The target is a YheC/YheD family protein from Paenibacillus, possibly just one domain of it. Its site combines a strand available for backbone pairing, a neighboring helix and a loop near the N-terminus.

Target sequence: MVQKGIRLLLHKGRPFDIRVMVQRNLKGQWEATGVAGRVAHPLKVVTNGSQGGTIYPVEVLLRPYTSPEKRTALIAAMHDIGVKSARQLSTAYPGLQEIGVDLALDRHLKPWILEVNTAPDPCPFTKLKDRRMINRIVQYGKAYGRIYHLKCMKAKQGVV

Starting binder, a 64-residue minibinder: MSEEAMKKAREKYPDFEFEIRDGGGSITITVTPVNDDDFPYDSSFTLKIITEAMRIFVEERRRQ

Folding the sequences together gives this model.
Amino acid sequence: MVQKGIRLLLHKGRPFDIRVMVQRNLKGQWEATGVAGRVAHPLKVVTNGSQGGTIYPVEVLLRPYTSPEKRTALIAAMHDIGVKSARQLSTAYPGLQEIGVDLALDRHLKPWILEVNTAPDPCPFTKLKDRRMINRIVQYGKAYGRIYHLKCMKAKQGVV
Amino acid sequence: MSEEAMKKAREKYPDFEFEIRDGGGSITITVTPVNDDDFPYDSSFTLKIITEAMRIFVEERRRQ
Repeated sequence: MVQKGIRLLLHKGRPFDIRVMVQRNLKGQWEATGVAGRVAHPLKVVTNGSQGGTIYPVEVLLRPYTSPEKRTALIAAMHDIGVKSARQLSTAYPGLQEIGVDLALDRHLKPWILEVNTAPDPCPFTKLKDRRMINRIVQYGKAYGRIYHLKCMKAKQGVV
Repeated sequence: MSEEAMKKAREKYPDFEFEIRDGGGSITITVTPVNDDDFPYDSSFTLKIITEAMRIFVEERRRQ
């Protein structure tokens, strides 16, 4: 599967991208609060910012392509890209409290920014067995007045 | 969706395709390199052009 100009990595033959959730924390600083992989739904060709497909821990999707050390470094780099994105976009969008950043990885494991969204839906993070990300996301959102409606119907939890 | 903002962004950065979606309460900017050869720009440069596209869109929206 090739999405316009970028060949996405695959999980079990289907392309995936990575969502980074970035929010103002309780001290008002930008923090990457969630990272998750999204594998394309069999009936959908694209892995854009819409809800759909199957949600996996990002570590699971990276395992076939990375050593544990490389995987840790890559995830940290994705967090850093997320935070830098929030800082940059704040200069253009006053009052920004959160963003979603969708990343692709090429065959060299280089991250590409595919999409940014100023009011991301964090619902996919409810599909991870580990609830620490979604709990943190909701906590930070509450502090700056965002109420999330966490009903992402029919999105599937990935089999680990 | 502002076609004028997208045209301005494409003219300034012809190596990228842009889509800007206004969801009423959110702005989504999607960027795809026109050429899929090896990466001519890093993520910092891509972010710079996304930020400029956002700025153009926000300014256009304020005038309307």

Nothing here is measured: all structures and effects on binding are computed predictions.

At the start, the binder's second strand pairs with target residues L114 to T118, while its second helix lies against the target's I81 to Y93. Each candidate makes two swaps in the running best, initially this starting binder.

## Candidate 1: S26Y and T30M

On the binder's second strand, S26 rests against target A119 and T30 hydrogen-bonds to target E115. The complex bearing S26Y and T30M is likely looser than with the running best. Y26 still meets A119, but M30 only packs against E115, and binder R21 loses its salt bridge to that glutamate. Depriving a carboxylate of polar partners may explain the decline.

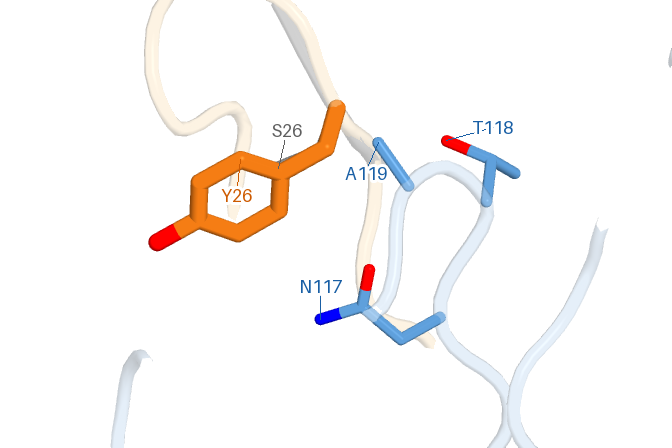
S26Y near target N117, T118 and A119, with the old side chain gray, the new one orange and target residues blue. Each close-up shows one of several predicted models, with close polar atoms joined by dashes; the text goes by what most predictions agree on, which may be fewer bonds.

## Candidate 2: I29D and L47Q

The binder's I29 pairs its backbone with target V116, while its helix residue L47 lies against target K84, S85 and Q88. Swap in I29D and L47Q and the predicted binding is much weaker. No reliable bound arrangement emerges. Both swaps replace hydrocarbon with polar groups, which are probably costly to bury here.

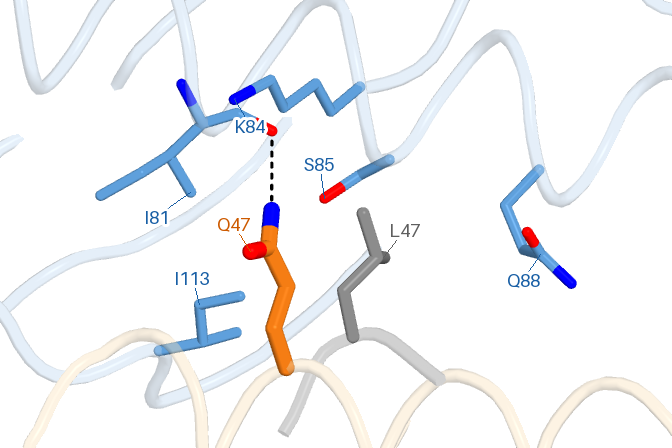
L47Q beside target I81, K84, S85, Q88 and I113.

## Candidate 3: I27K and T32V

Binder strand residue I27 packs against target Y93 and makes backbone hydrogen bonds to T118; binder T32 touches target K4. Taken together, I27K and T32V appear to disfavor binding strongly. The binder's placement becomes uncertain. Lysine may be a poor substitute for a branched hydrophobe beside Y93, though T32V could contribute.

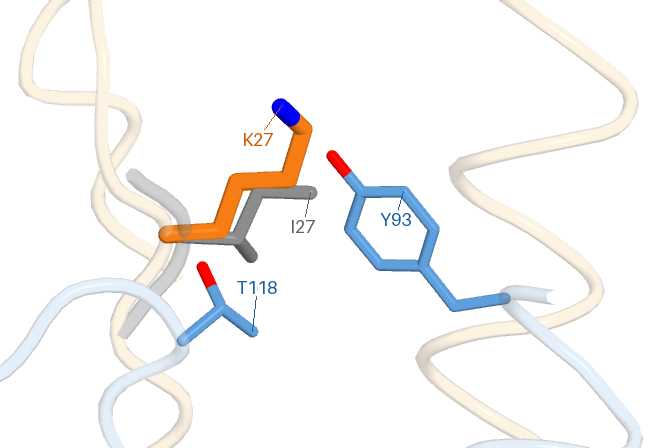
I27K with target Y93 and T118.

## Candidate 4: R21K and L47F

R21, on the binder's first strand, forms a salt bridge with target E115, and binder L47 meets the target helix. R21K with L47F appears to impair binding severely. The model finds no convincing complex. Lysine keeps the charge with less reach, and phenylalanine keeps the hydrophobicity with more bulk, so geometry may be the problem.

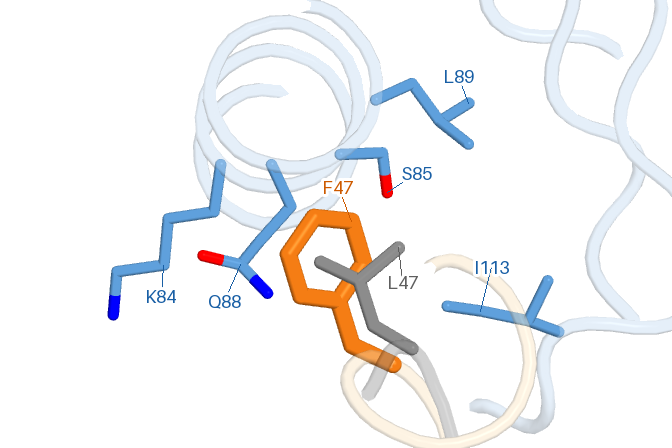
L47F, laid onto the earlier design's pose, near target K84, S85, Q88, L89 and I113.

## Candidate 5: I29F and L47H

Rings replace the binder's I29, paired with target V116, and L47, against target K84, S85 and Q88. The short version for I29F and L47H: likely much worse binding. The docking is unresolved. Flat, rigid rings may fit poorly in spaces that accommodate branched aliphatic chains.

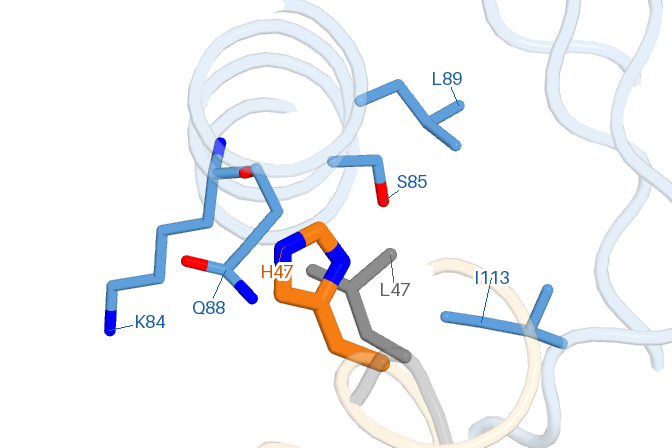
L47H, laid onto the earlier design's pose, near target K84, S85, Q88, L89 and I113.

## Candidate 6: L47R and V58Y

In the binder's second helix, L47 sits against target K84, S85 and Q88, while V58 grazes target A92 and Y93. The complex bearing L47R and V58Y is likely far looser than with the running best. No dependable pose is found. Arginine would bring positive charge near K84, a plausible penalty, although the larger Y58 may also interfere.

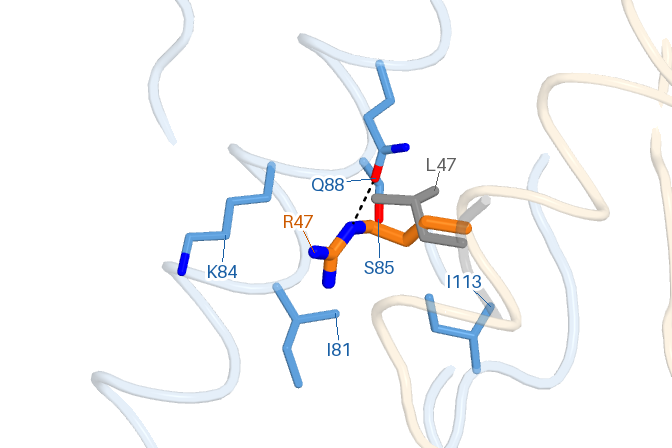
L47R among target I81, K84, S85, Q88 and I113.

## Candidate 7: F39Y and Y41D

In the binder's loop, F39 packs against target W112, and Y41 has no lasting target contact. With F39Y and Y41D, the model expects a stronger binder. Y39 touches target I6 as well as W112, and D41 gains a backbone hydrogen bond with target K110, though binder V31 loses its pairing with target L114. Broader aromatic contact and an acid near lysine plausibly outweigh that loss. Both swaps enter the running best.

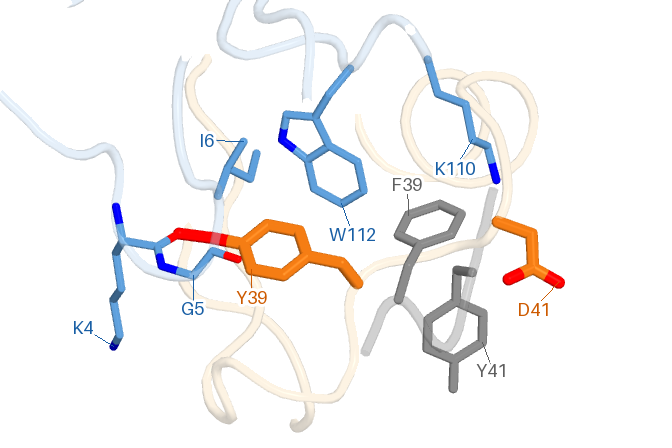
F39Y and Y41D near target K4, G5, I6, K110 and W112, with the old binder laid onto the new pose.

## Candidate 8: D36E and T46S

Binder loop residue D36 lies against target K4 and G5, and helix residue T46 brushes target I113. As a pair, D36E and T46S appear to disfavor binding. E36 trades the K4 contact for a salt bridge with target R7, S46 meets target W112, and binder V31 pairs with target L114 again. These contacts do not explain the decline; a new salt bridge guarantees no gain.

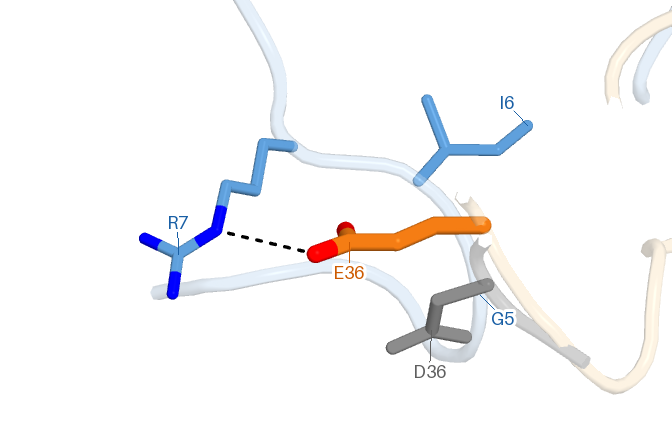
D36E near target G5, I6 and R7, with the old binder laid onto the new pose.

## Candidate 9: Y39H and R61Q

The binder's Y39 covers target I6 and W112, while R61, late in its second helix, just reaches target Y93. Y39H with R61Q appears to impair binding. H39 keeps the same partners, and Q61 makes no persistent contact. The smaller, more polar histidine may suit this hydrophobic patch less well, but its effect cannot be separated from R61Q.

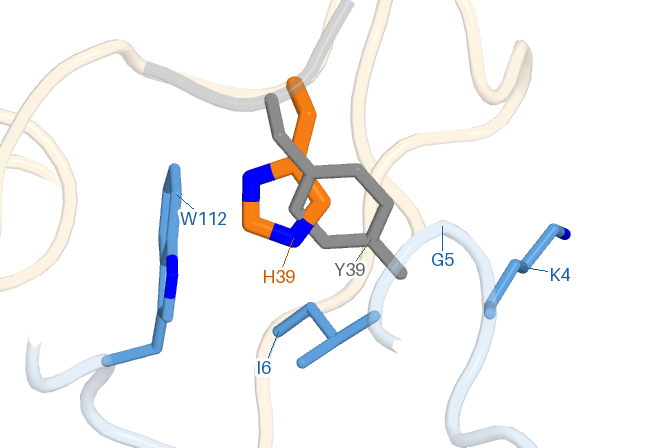
Y39H beside target K4, G5, I6 and W112.

## Candidate 10: E17L and I29E

E17, on the binder's first strand, has no stable target contact in the running best; binder I29 pairs with target V116. The short version for E17L and I29E: likely far worse binding. The model cannot place the binder with confidence. As with aspartate earlier, a carboxylate at position 29 is probably unwelcome beside the nonpolar V116.

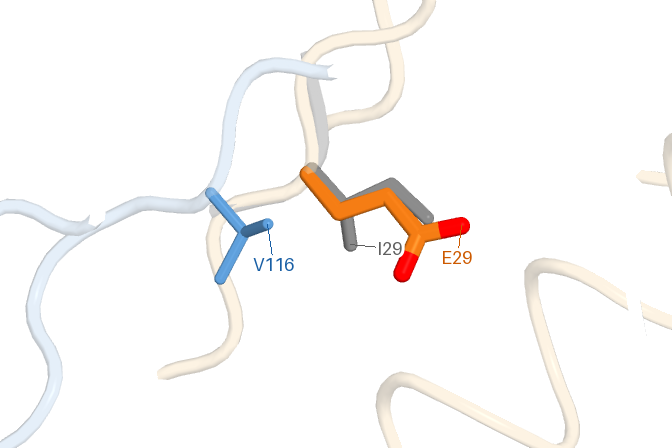
I29E next to target V116.

## Candidate 11: S43L and V58M

Along the binder's second helix, S43 touches target I113 and V58 touches target Y93. The complex bearing S43L and V58M is likely tighter than with the running best. L43 spans target I81, W112 and I113, M58 stays against Y93, and binder D41 adds a salt bridge to target K110. Binder D36 and L47 lose touch with target G5 and Q88, respectively. Leucine probably fills a hydrophobic space that serine leaves open, though methionine may share the credit. Both swaps are carried forward.

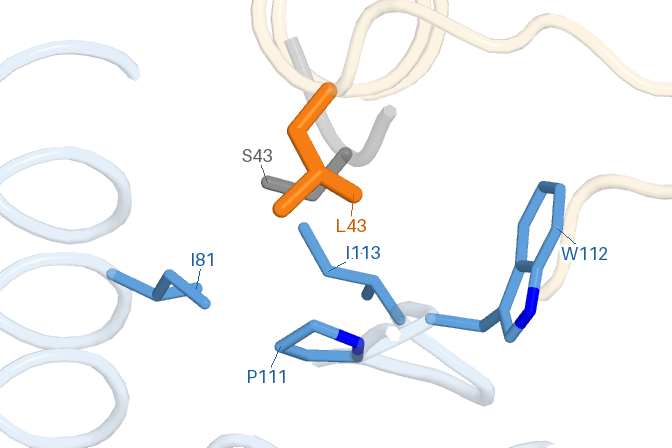
S43L among target I81, P111, W112 and I113.

## Candidate 12: V31I and D41A

Binder strand residue V31 now lacks a steady partner, while D41 engages target K110 through a backbone hydrogen bond and a salt bridge. Swap in V31I and D41A and the binder is predicted to end up weaker. I31 restores pairing with target L114 and A41 keeps the backbone bond, but the salt bridge disappears. This suggests that the charge at position 41 is useful.

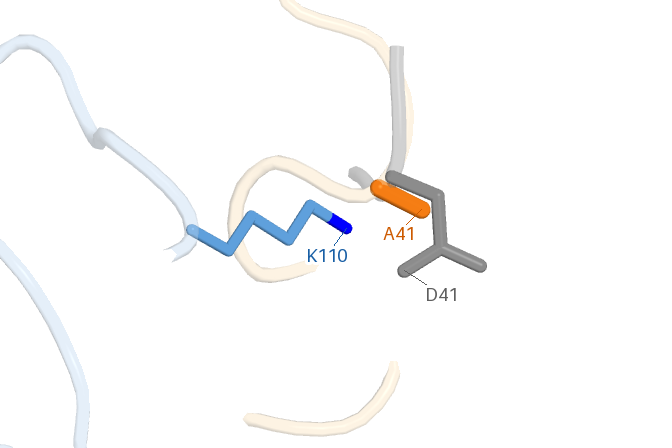
D41A with target K110.

## Candidate 13: I29P and M54L

The binder's I29 pairs with target V116, and its helix residue M54 nestles against target L89, A92 and Y93. Together, I29P and M54L appear to disfavor binding heavily. L54 retains those neighbors, but P29 only skims V116. Binder T30 loses its hydrogen bond to target E115, and binder I50 leaves V116. Proline has no backbone NH to donate, so disrupted strand pairing is the likely cause.

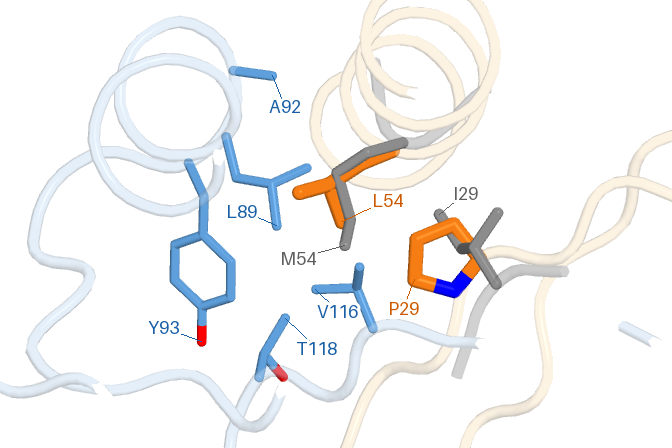
M54L and I29P near target L89, A92, Y93, V116 and T118.

## Candidate 14: R21K and I27M

Binder R21 bridges to target E115, while binder I27 packs against target Y93 and bonds to T118. R21K with I27M appears to impair binding greatly. K21 loses the salt bridge, and M27 keeps its backbone bonds but leaves Y93. Both swaps look conservative, yet arginine's reach and isoleucine's branching may each be needed.

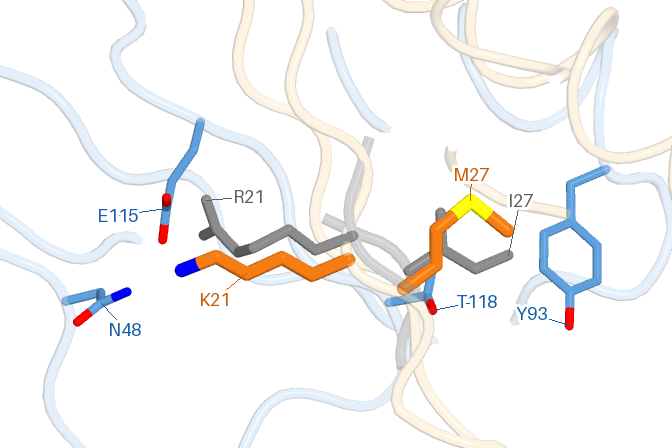
I27M and R21K with target N48, Y93, E115 and T118.

## Candidate 15: Y39I and L43I

The binder's Y39 rests on target I6 and W112, and its L43 on target I81, W112 and I113. The short version for Y39I and L43I: likely no real change in binding. I39 touches target G5 and W112, while I43 keeps leucine's partners. Hydrophobic coverage seems to matter more here than exact shape. The running best stays.

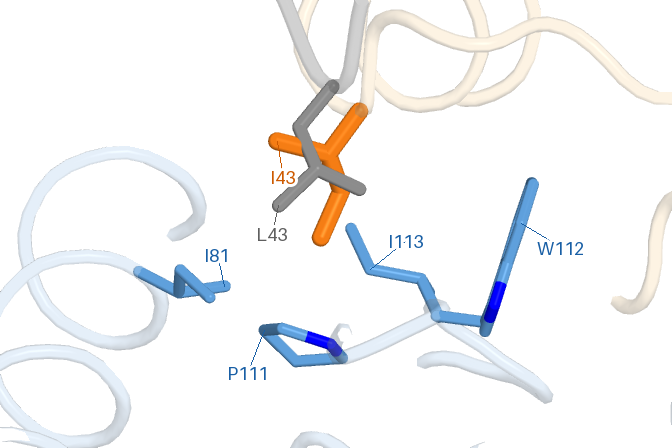
L43I against target I81, P111, W112 and I113.

## Candidate 16: D41N and L47S

Binder D41 holds target K110, and binder L47 now packs against target K84, S85 and I113. The complex bearing D41N and L47S is likely much looser than with the running best. No trustworthy pose remains. Since the pose survives the loss of charge in D41A, removing leucine's bulk is the likelier cause.

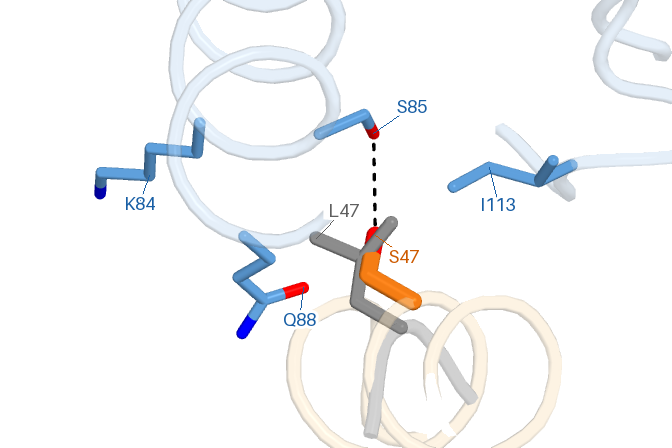
L47S near target K84, S85, Q88 and I113.

## Candidate 17: S26G and T28N

On the binder's second strand, S26 now hydrogen-bonds to the backbone of target T118, and T28 lies against target E115 and N117. With S26G and T28N, predicted binding is about like that of the running best. G26 makes only glancing contact, while N28 gains a hydrogen bond to E115 as binder T30 loses its own. Gains and losses may cancel, and neither swap is kept.

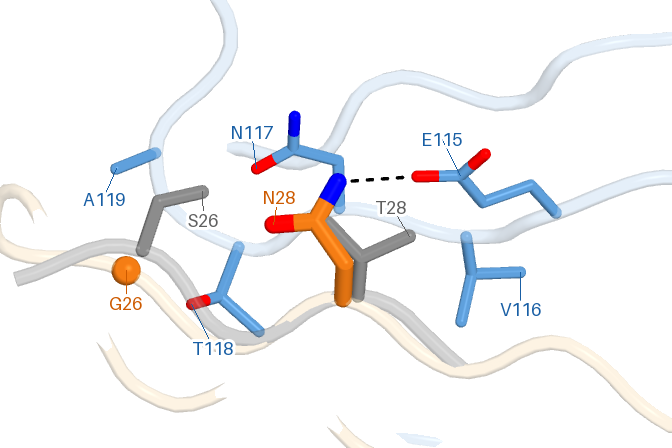
T28N and S26G along target E115, V116, N117, T118 and A119.

## What the target wants

The best design is candidate 11, carrying F39Y, Y41D, S43L and V58M. It is predicted to bind far better than the start, with a confidently modelled interface.

Final binder: MSEEAMKKAREKYPDFEFEIRDGGGSITITVTPVNDDDYPDDLSFTLKIITEAMRIFMEERRRQ

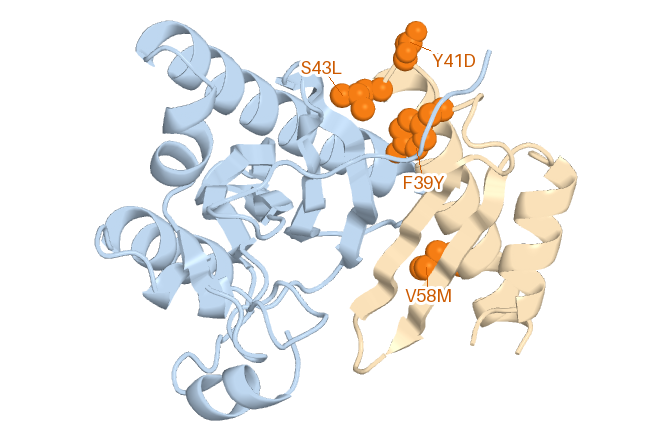
The whole final complex, with the target pale blue, the binder pale orange and side chains that differ from the start as orange spheres.

Because swaps come in pairs, preferences at single positions remain inferences. The predictions favor a binder strand paired with target V116 and T118, with isoleucine at binder positions 27 and 29. Target E115 appears best served by the binder's R21 and a hydrogen-bonding side chain such as T30.

On the binder's helix, they favor leucine at 47, leucine or isoleucine at 43 against target I81, W112 and I113, and methionines at 54 and 58 near target Y93. The binder's I50 also packs against target V116, and its R55 hydrogen-bonds to target T91, though neither is varied. In the binder's loop, a sizeable hydrophobic side chain at 39 suits target W112, and aspartate at 41 suits target K110.

The predictions argue against acids, a bulky ring or proline at binder position 29, lysine at 21, and lysine or methionine at 27. They also discourage replacing L47, since every candidate that does so loses a reliable pose.